Side-chain replacements in a nanobody against a response regulatory domain

This site posed a mixed chemical problem: its helices presented methionines and branched hydrocarbon side chains, while aspartates lay close by, mostly in loops. A binder had to cover the nonpolar surface without burying those charges unpaired. The target was a response regulatory domain-containing protein, and the binder a 124-residue nanobody. All structures and binding effects were predicted by computer, not measured.

Target sequence: MDHVDHVMIVDDDREIRALAGNFLKKNGLAVTLAADGRQMRSLLESLSVDLIVLDIMMPGDDGLVLCRELRSGKPRRIPLLLLTARSDDMDRVIGLEMGADDYLVKPFSVIELLARLQALVRREPAGTTRLS

Starting nanobody: QVQLQESGGGLVQAGGSLRLSCAASEHTSSISAVGWFRQAPGKEREFVAAIYYTVDETYYADSVKGRFTISRDNAKRTQYLQMSSLKPEDTAVYYCAARVRRKSPGSAVINFYWGQGTQVTVSS

Co-folded model of the target and the binder:
């Protein structure tokens, strides 16, 4: 049975959610969209996702607090890609130190987003090499 | 709007210790993290250490783990970098930084404020 990788995009920007979500779906991924940390937490209680894209720059939630939440107290680690601003050296470094797996600077192309997500899928914690 | 004042830099022999201080202005309730970066001549600025207040955790660059300790005194609005087992490679200008997160209509603004820097020179 073919597995479809499921990505959650957490970003308050409706246009980013729509553009990135539609592109990833066209490229074979299942996508769930969350506008803020509350929606993220609620959806993760009922859904299983394979990757999370998390915007640090959301107005309601400090994205680094959400990053820490995703890495603390969880029995499983979902691969995590952070969206950051170029001028934010401390948050990029600290996000990776908190256990984020990669980052992507806004503005970004959806092609670059897909490439980074595909790389994270290949690095799954079980150490399983992709079988073809 | 945040003003940062470093102190405590100087010349020290390899293996020695030094304590840097960074005081923040009193109008800083929006500070969510503080930290240190350093820049040696001809090199890019690099991260050294940080305290993230919102999660109450400290973070260190691999090159300084076990030798440097960052701490804070909230009553004095001051953070410290205790440096020990210093090496010539630690020679740099050390910059204090503060992360300020302010909400605005429909957004959050994250700004970083920097001190003027303090020279640390480690002689062999």
């Amino acid at each position: 049975m073919d597995h479809v990788d499921h990505v959650m995009i957490v970003d308050d920007d409706r246009e980013i959610r729509a553009l990135a979500g539609n592109f990833l779906k066209k490229n074979g991924l299942a996508v769930t969209l969350a506008a803020d940390g509350r929606q993220m937490r609620s959806l993760l209680e009922s859904l299983s996702v394979d990757l999370i894209v998390l915007d640090i720059m959301m107005p309601g939630d400090d994205g680094l607090v959400l990053c820490r939440e995703l890495r603390s107290g969880k029995p499983r680690r979902i691969p995590l890609l952070l969206l950051t601003a170029r001028s934010d050296d401390m948050d990029r470094v600290i996000g990776l130190e908190m256990g984020a797996d990669d980052y992507l600077v806004k503005p970004f192309s959806v092609i670059e987003l897909l490439a980074r997500l595909q790389a994270l899928v290949r690095r799954e914690p079980a150490g399983t090499t992709r079988l073809s | 709007q945040v003003q940062l004042q470093e102190s405590g830099g100087g010349l020290v022999q390899a293996g020695g210790s030094l304590r840097l201080s960074c005081a923040a202005s009193e109008h800083t309730s929006s500070i969510s993290a503080v930290g240190w970066f350093r820049q040696a001549p001809g090199k890019e600025r690099e991260f050294v250490a940080a305290i993230y207040y919102t999660v109450d955790e400290t973070y260190y660059a691999d090159s300084v783990k076990g030798r440097f300790t960052i701490s804070r005194d909230n009553a004095k609005r001051t953070q410290y970098l205790q440096m020990s087992s210093l090496k010539p490679e630690d020679t740099a200008v050390y910059y204090c930084a503060a992360r300020v997160r302010r909400k605005s209509p429909g957004s959050a603004v994250i700004n970083f404020y920097w001190g003027q820097g303090t020279q640390v020179t480690v002689s062999s």

Numbering is sequential along each chain, with no antibody scheme applied. Every replacement was made in the nanobody, starting from the best version so far, the working design.

Step 1. V55F replaced a CDR2 valine that touched target V65 and R68. Introducing it increased predicted affinity. The phenylalanine kept both contacts and reached target M98, probably because the larger ring covered more of the nonpolar helical surface. F55 was carried forward.

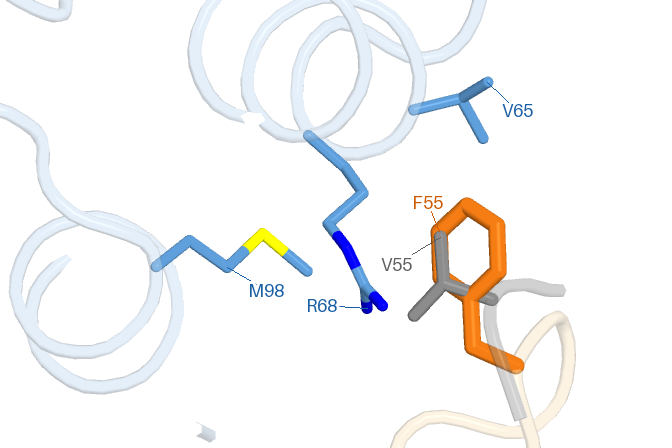
V55F beside target V65, R68 and M98, with the old side chain gray, the new one orange and target residues blue. These views use one predicted model apiece and draw its polar contacts as dashes; a bond that most other predictions lack is treated as absent in the text.

Step 2. R102K replaced a CDR3 arginine with no lasting hold on the target. The model indicated that it would raise binding. The lysine formed a salt bridge with target D12 and lay along M57, M58 and P59, while the binder's G106 backbone gained a hydrogen bond to D12. With charge unchanged, the slimmer side chain presumably fitted these loops better. K102 was kept.

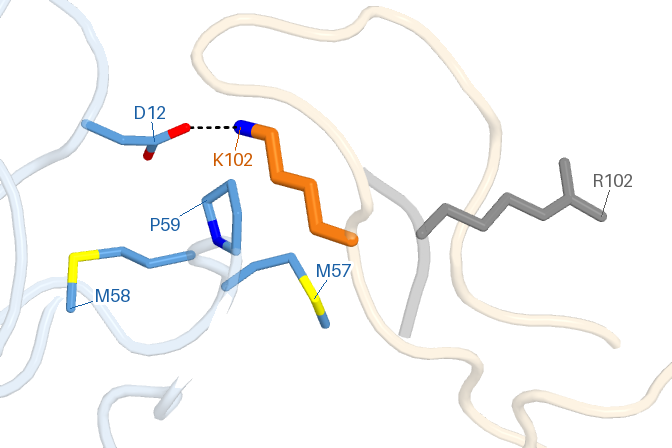
R102K with target D12, M57, M58 and P59.

Step 3. R99G removed a CDR3 side chain that touched target M57 and formed salt bridges with D62 and D91. The computed outcome was strongly negative for binding, and no reliable complex emerged. Glycine probably left both acids without a key partner. R99 stayed.

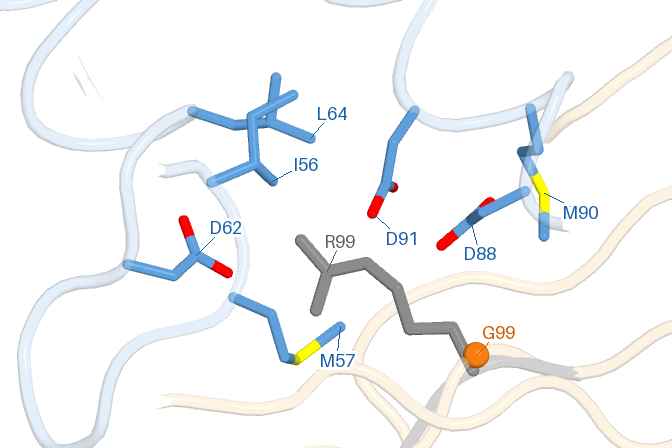
R99G with target M57, D62, L64 and D91.

Step 4. F112Y added a hydroxyl to a CDR3 ring resting against target D88. Introducing it greatly decreased predicted affinity. The tyrosine touched target S87, D88, M90 and D91 and hydrogen-bonded to D91, but the binder's K102 lost its salt bridge to D12 and R99 left M57. The local gain may have cost CDR3 its fit elsewhere. The replacement was set aside.

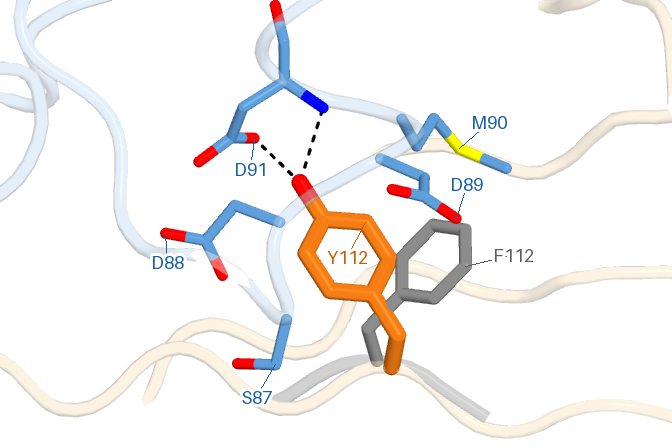
F112Y with target S87, D88, M90 and D91.

Step 5. P105D replaced a CDR3 proline lying against target P59. It was expected to leave binding about the same. The aspartate made no persistent contact and the binder's G106 lost its hydrogen bond to D12, but neighboring S104 moved against target P59, perhaps compensating. P105 remained.

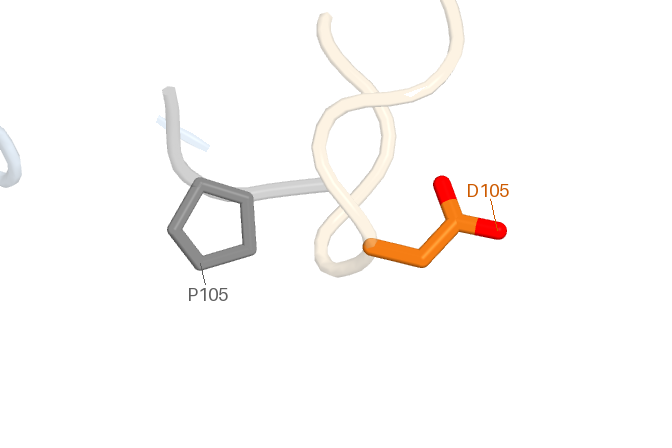
P105D, with no target residue near enough to draw.

Step 6. A50Y and E57W in CDR2 were combined with S104M in CDR3. A50 had touched target M90, E57 had formed a salt bridge with R68, and S104 had grazed D12 and P59. The computed result was sharply negative for binding. The nanobody shifted, with Y50 against target M90, I94 and M98, W57 against V65 and R68, and M104 only brushing P59. Added bulk or the lost salt bridge could have been responsible. None was kept.

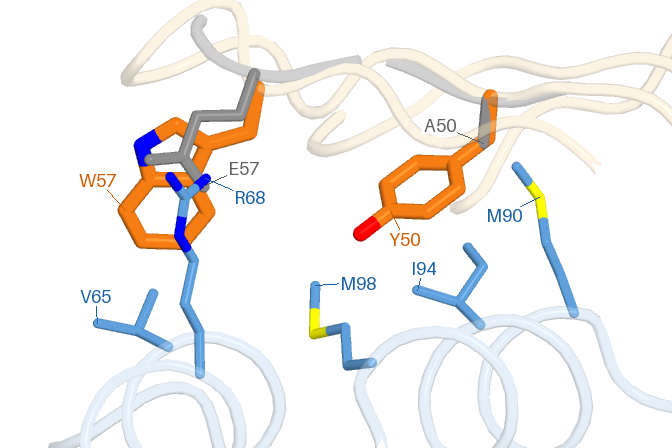
A50Y and E57W with target V65, R68, M90, I94 and M98.

Step 7. Y59G removed a CDR2 ring that lay against target I94 and E97. Introducing it greatly reduced predicted affinity, and the nanobody could not be placed with confidence. The ring had probably provided needed cover for this helix. Y59 stayed.

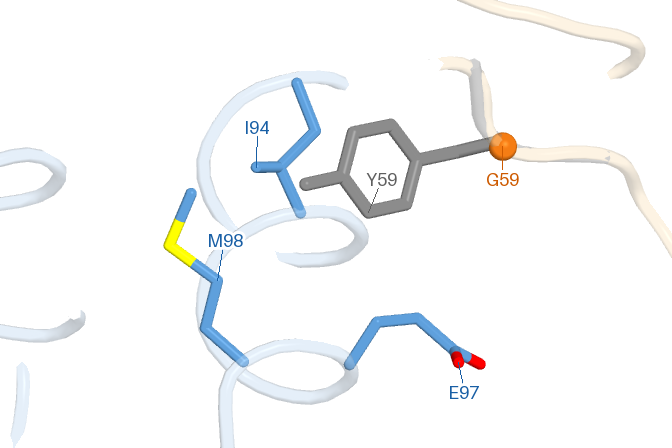
Y59G with target I94, E97 and M98.

Step 8. Y59V put a small branched side chain in place of the same ring over target I94 and E97. The model indicated that it would lower binding steeply. Valine still touched E97 but missed I94. Together with the glycine result, this suggested that the position needed reach as well as nonpolar character. Y59 was again retained.

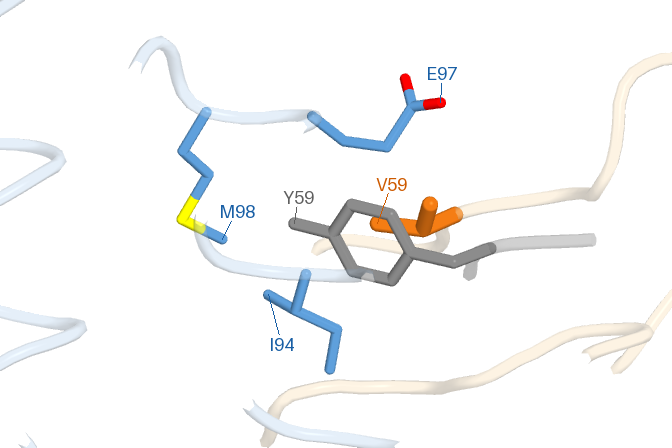
Y59V with target I94, E97 and M98.

Step 9. F112H put a smaller, more polar ring in place of the one beside target D88. The computed outcome was negative for binding. Histidine touched target M90 instead, and the binder's K102 lost both D12 and M57. As in step 4, a change here seemed to unsettle the rest of CDR3. It was not adopted.

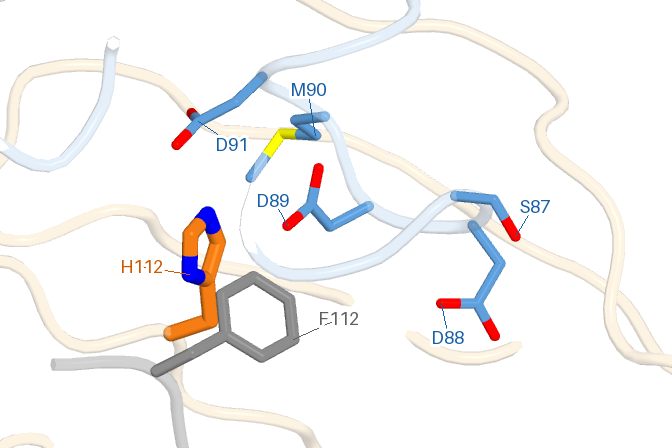
F112H with target D88, M90 and D91.

Step 10. S104T added a methyl group to the CDR3 serine that skimmed target D12 and P59. Introducing it markedly decreased predicted affinity. Threonine made no regular contact, and in CDR2, F55 left target M98 and Y59 left I94. The contacts did not explain how so small a change acted so far away. S104 stayed.

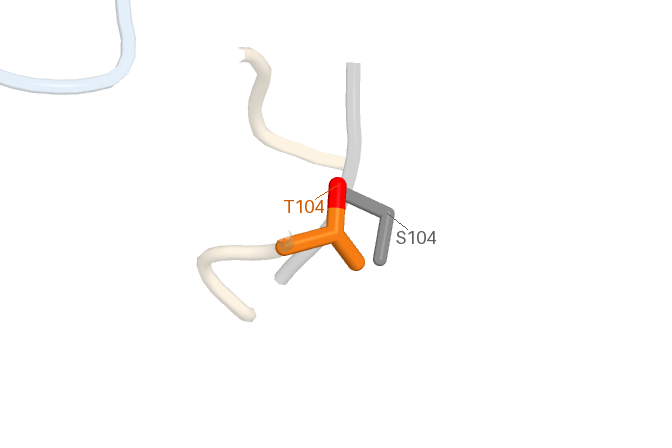
S104T, with no target residue near enough to draw.

Step 11. V34P, Y52S and P105K altered one residue in each CDR. V34 had grazed target M90, Y52 had hydrogen-bonded to D62 while covering L64, I94 and M98, and P105 had touched P59. Together they were expected to lower binding drastically, and no dependable complex was found. Losing the well-connected Y52 ring was a plausible cause, though not isolated. All were dropped.

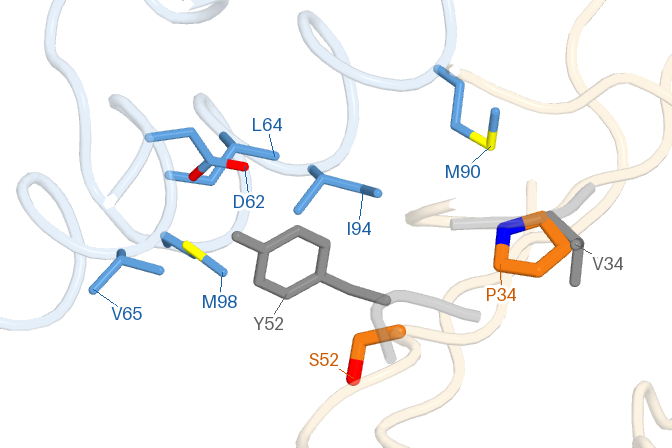
Y52S and V34P with target D62, L64, M90, I94 and M98.

Step 12. Y53I and T54P in CDR2 were combined with F112Y. Y53 had no consistent contact, T54 had brushed target V65, and F112 had rested against D88. The computed outcome was positive for binding. Neither I53 nor P54 held the target, but the binder's Y52 gained V65. Y112 touched target M57, D88 and D91 and hydrogen-bonded to D91, this time with the K102 salt bridge intact. Since F112Y alone had fared badly, the CDR2 pair may have adjusted the fit to accommodate it. All three entered the working design.

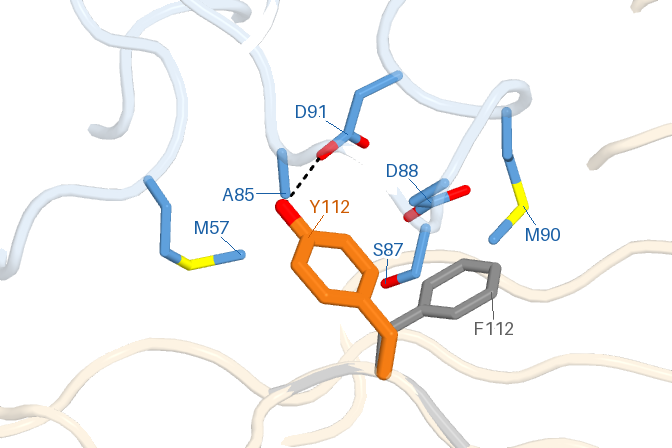
F112Y with target M57, D88, M90 and D91.

Step 13. G35S in CDR1 accompanied F55W and R99H. G35 had lightly touched target M90, F55 had covered V65, R68 and M98, and R99 had touched M57 and bridged D62 and D91. Introducing the set greatly decreased predicted affinity, leaving no trustworthy binding geometry. Histidine, short and mostly neutral, probably could not pair with both acids, although the other replacements may have contributed. None was retained.

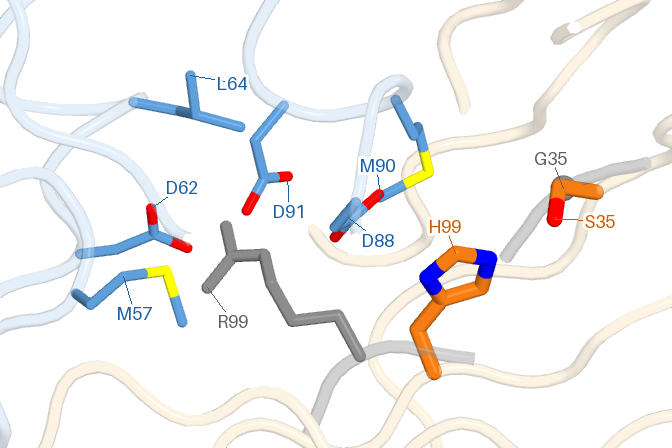
R99H and G35S with target M57, D62, M90 and D91.

Step 14. F55Q, Y59K and Y112I removed three rings: F55 from target V65, R68 and M98, Y59 from I94 and E97, and Y112 from M57, D88 and D91. The model indicated that they would lower binding severely, and it found no convincing placement. Reduced nonpolar cover and loss of the hydroxyl that bonded to D91 were likely, but inseparable, causes. The rings stayed.

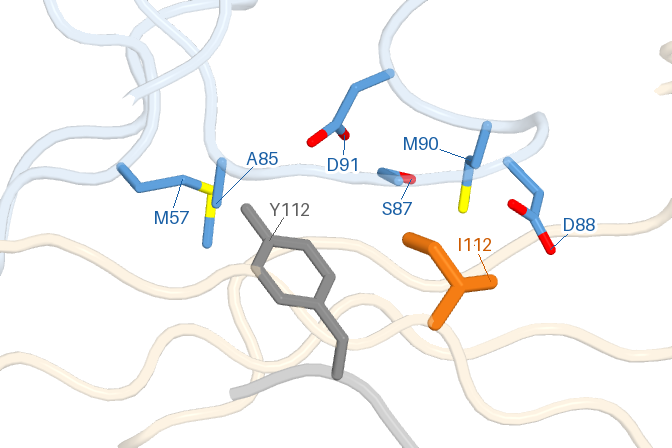
Y112I with target M57, D88, M90 and D91.

Step 15. N111K replaced a CDR3 asparagine that touched target M57. The computed result was strongly negative for binding. The lysine found no stable partner, the binder's R99 and K102 both left M57, and the salt bridge to D12 disappeared. Extra positive charge apparently disturbed the loop, despite the target's many acids. N111 stayed.

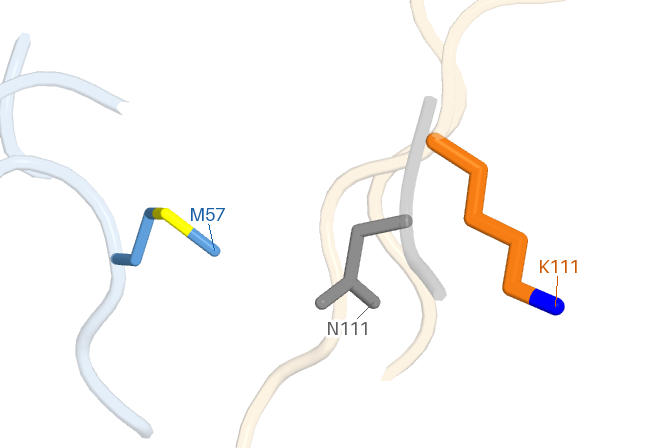
N111K with target M57.

Step 16. Y52F, F55I and K102R were made together. Y52 had hydrogen-bonded to target D62 and covered L64, V65, I94 and M98; F55 had touched V65, R68 and M98; and K102 had paired with D12 alongside M57, M58 and P59. Introducing them decreased predicted affinity. F52 kept the nonpolar contacts without the hydrogen bond, I55 touched only R68, and R102 disengaged. Each loss could have contributed, and none of the replacements was kept.

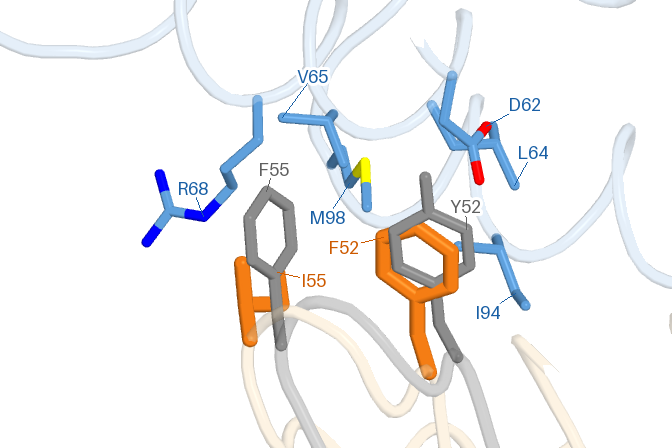
Y52F and F55I with target D62, L64, V65, R68, I94 and M98.

The best design overall was that of step 12, carrying Y53I, T54P, V55F, R102K and F112Y. It was predicted to bind far better than the starting nanobody, with a confidently modelled interface.

Final nanobody: QVQLQESGGGLVQAGGSLRLSCAASEHTSSISAVGWFRQAPGKEREFVAAIYIPFDETYYADSVKGRFTISRDNAKRTQYLQMSSLKPEDTAVYYCAARVRKKSPGSAVINYYWGQGTQVTVSS

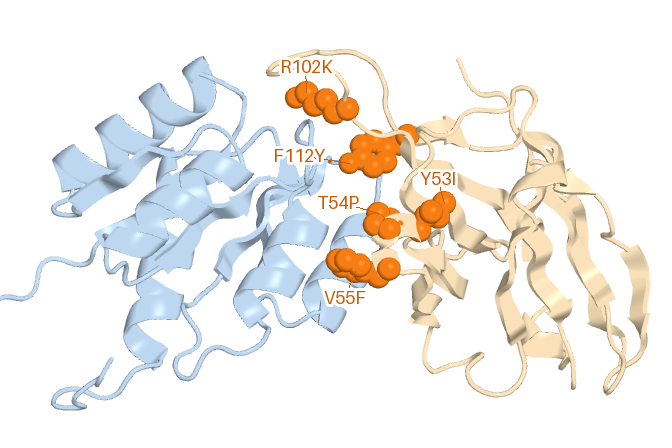
The final complex, with the target pale blue, the binder pale orange and side chains differing from the start shown as orange spheres.

For this target, the predictions favored aromatic rings at binder positions 52, 55 and 59, spread over the helical patch of L64, V65, I94 and M98. Around them, the binder's A33, F37, F47 and A50 covered target M90 and V93, and E57 paired with R68. The acidic side called for precisely placed partners: arginine at 99 for target D62 and D91, lysine at 102 for D12, and the Y52 hydroxyl for D62. Tyrosine at 112 was favored only alongside I53 and P54.

The predictions argued against stripping the side chain at 99, shrinking 59, putting histidine at 112 or lysine at 111, and replacing S104 with threonine. They also disfavored new contacts gained at the expense of established ones, notably the salt bridge from binder K102 to target D12.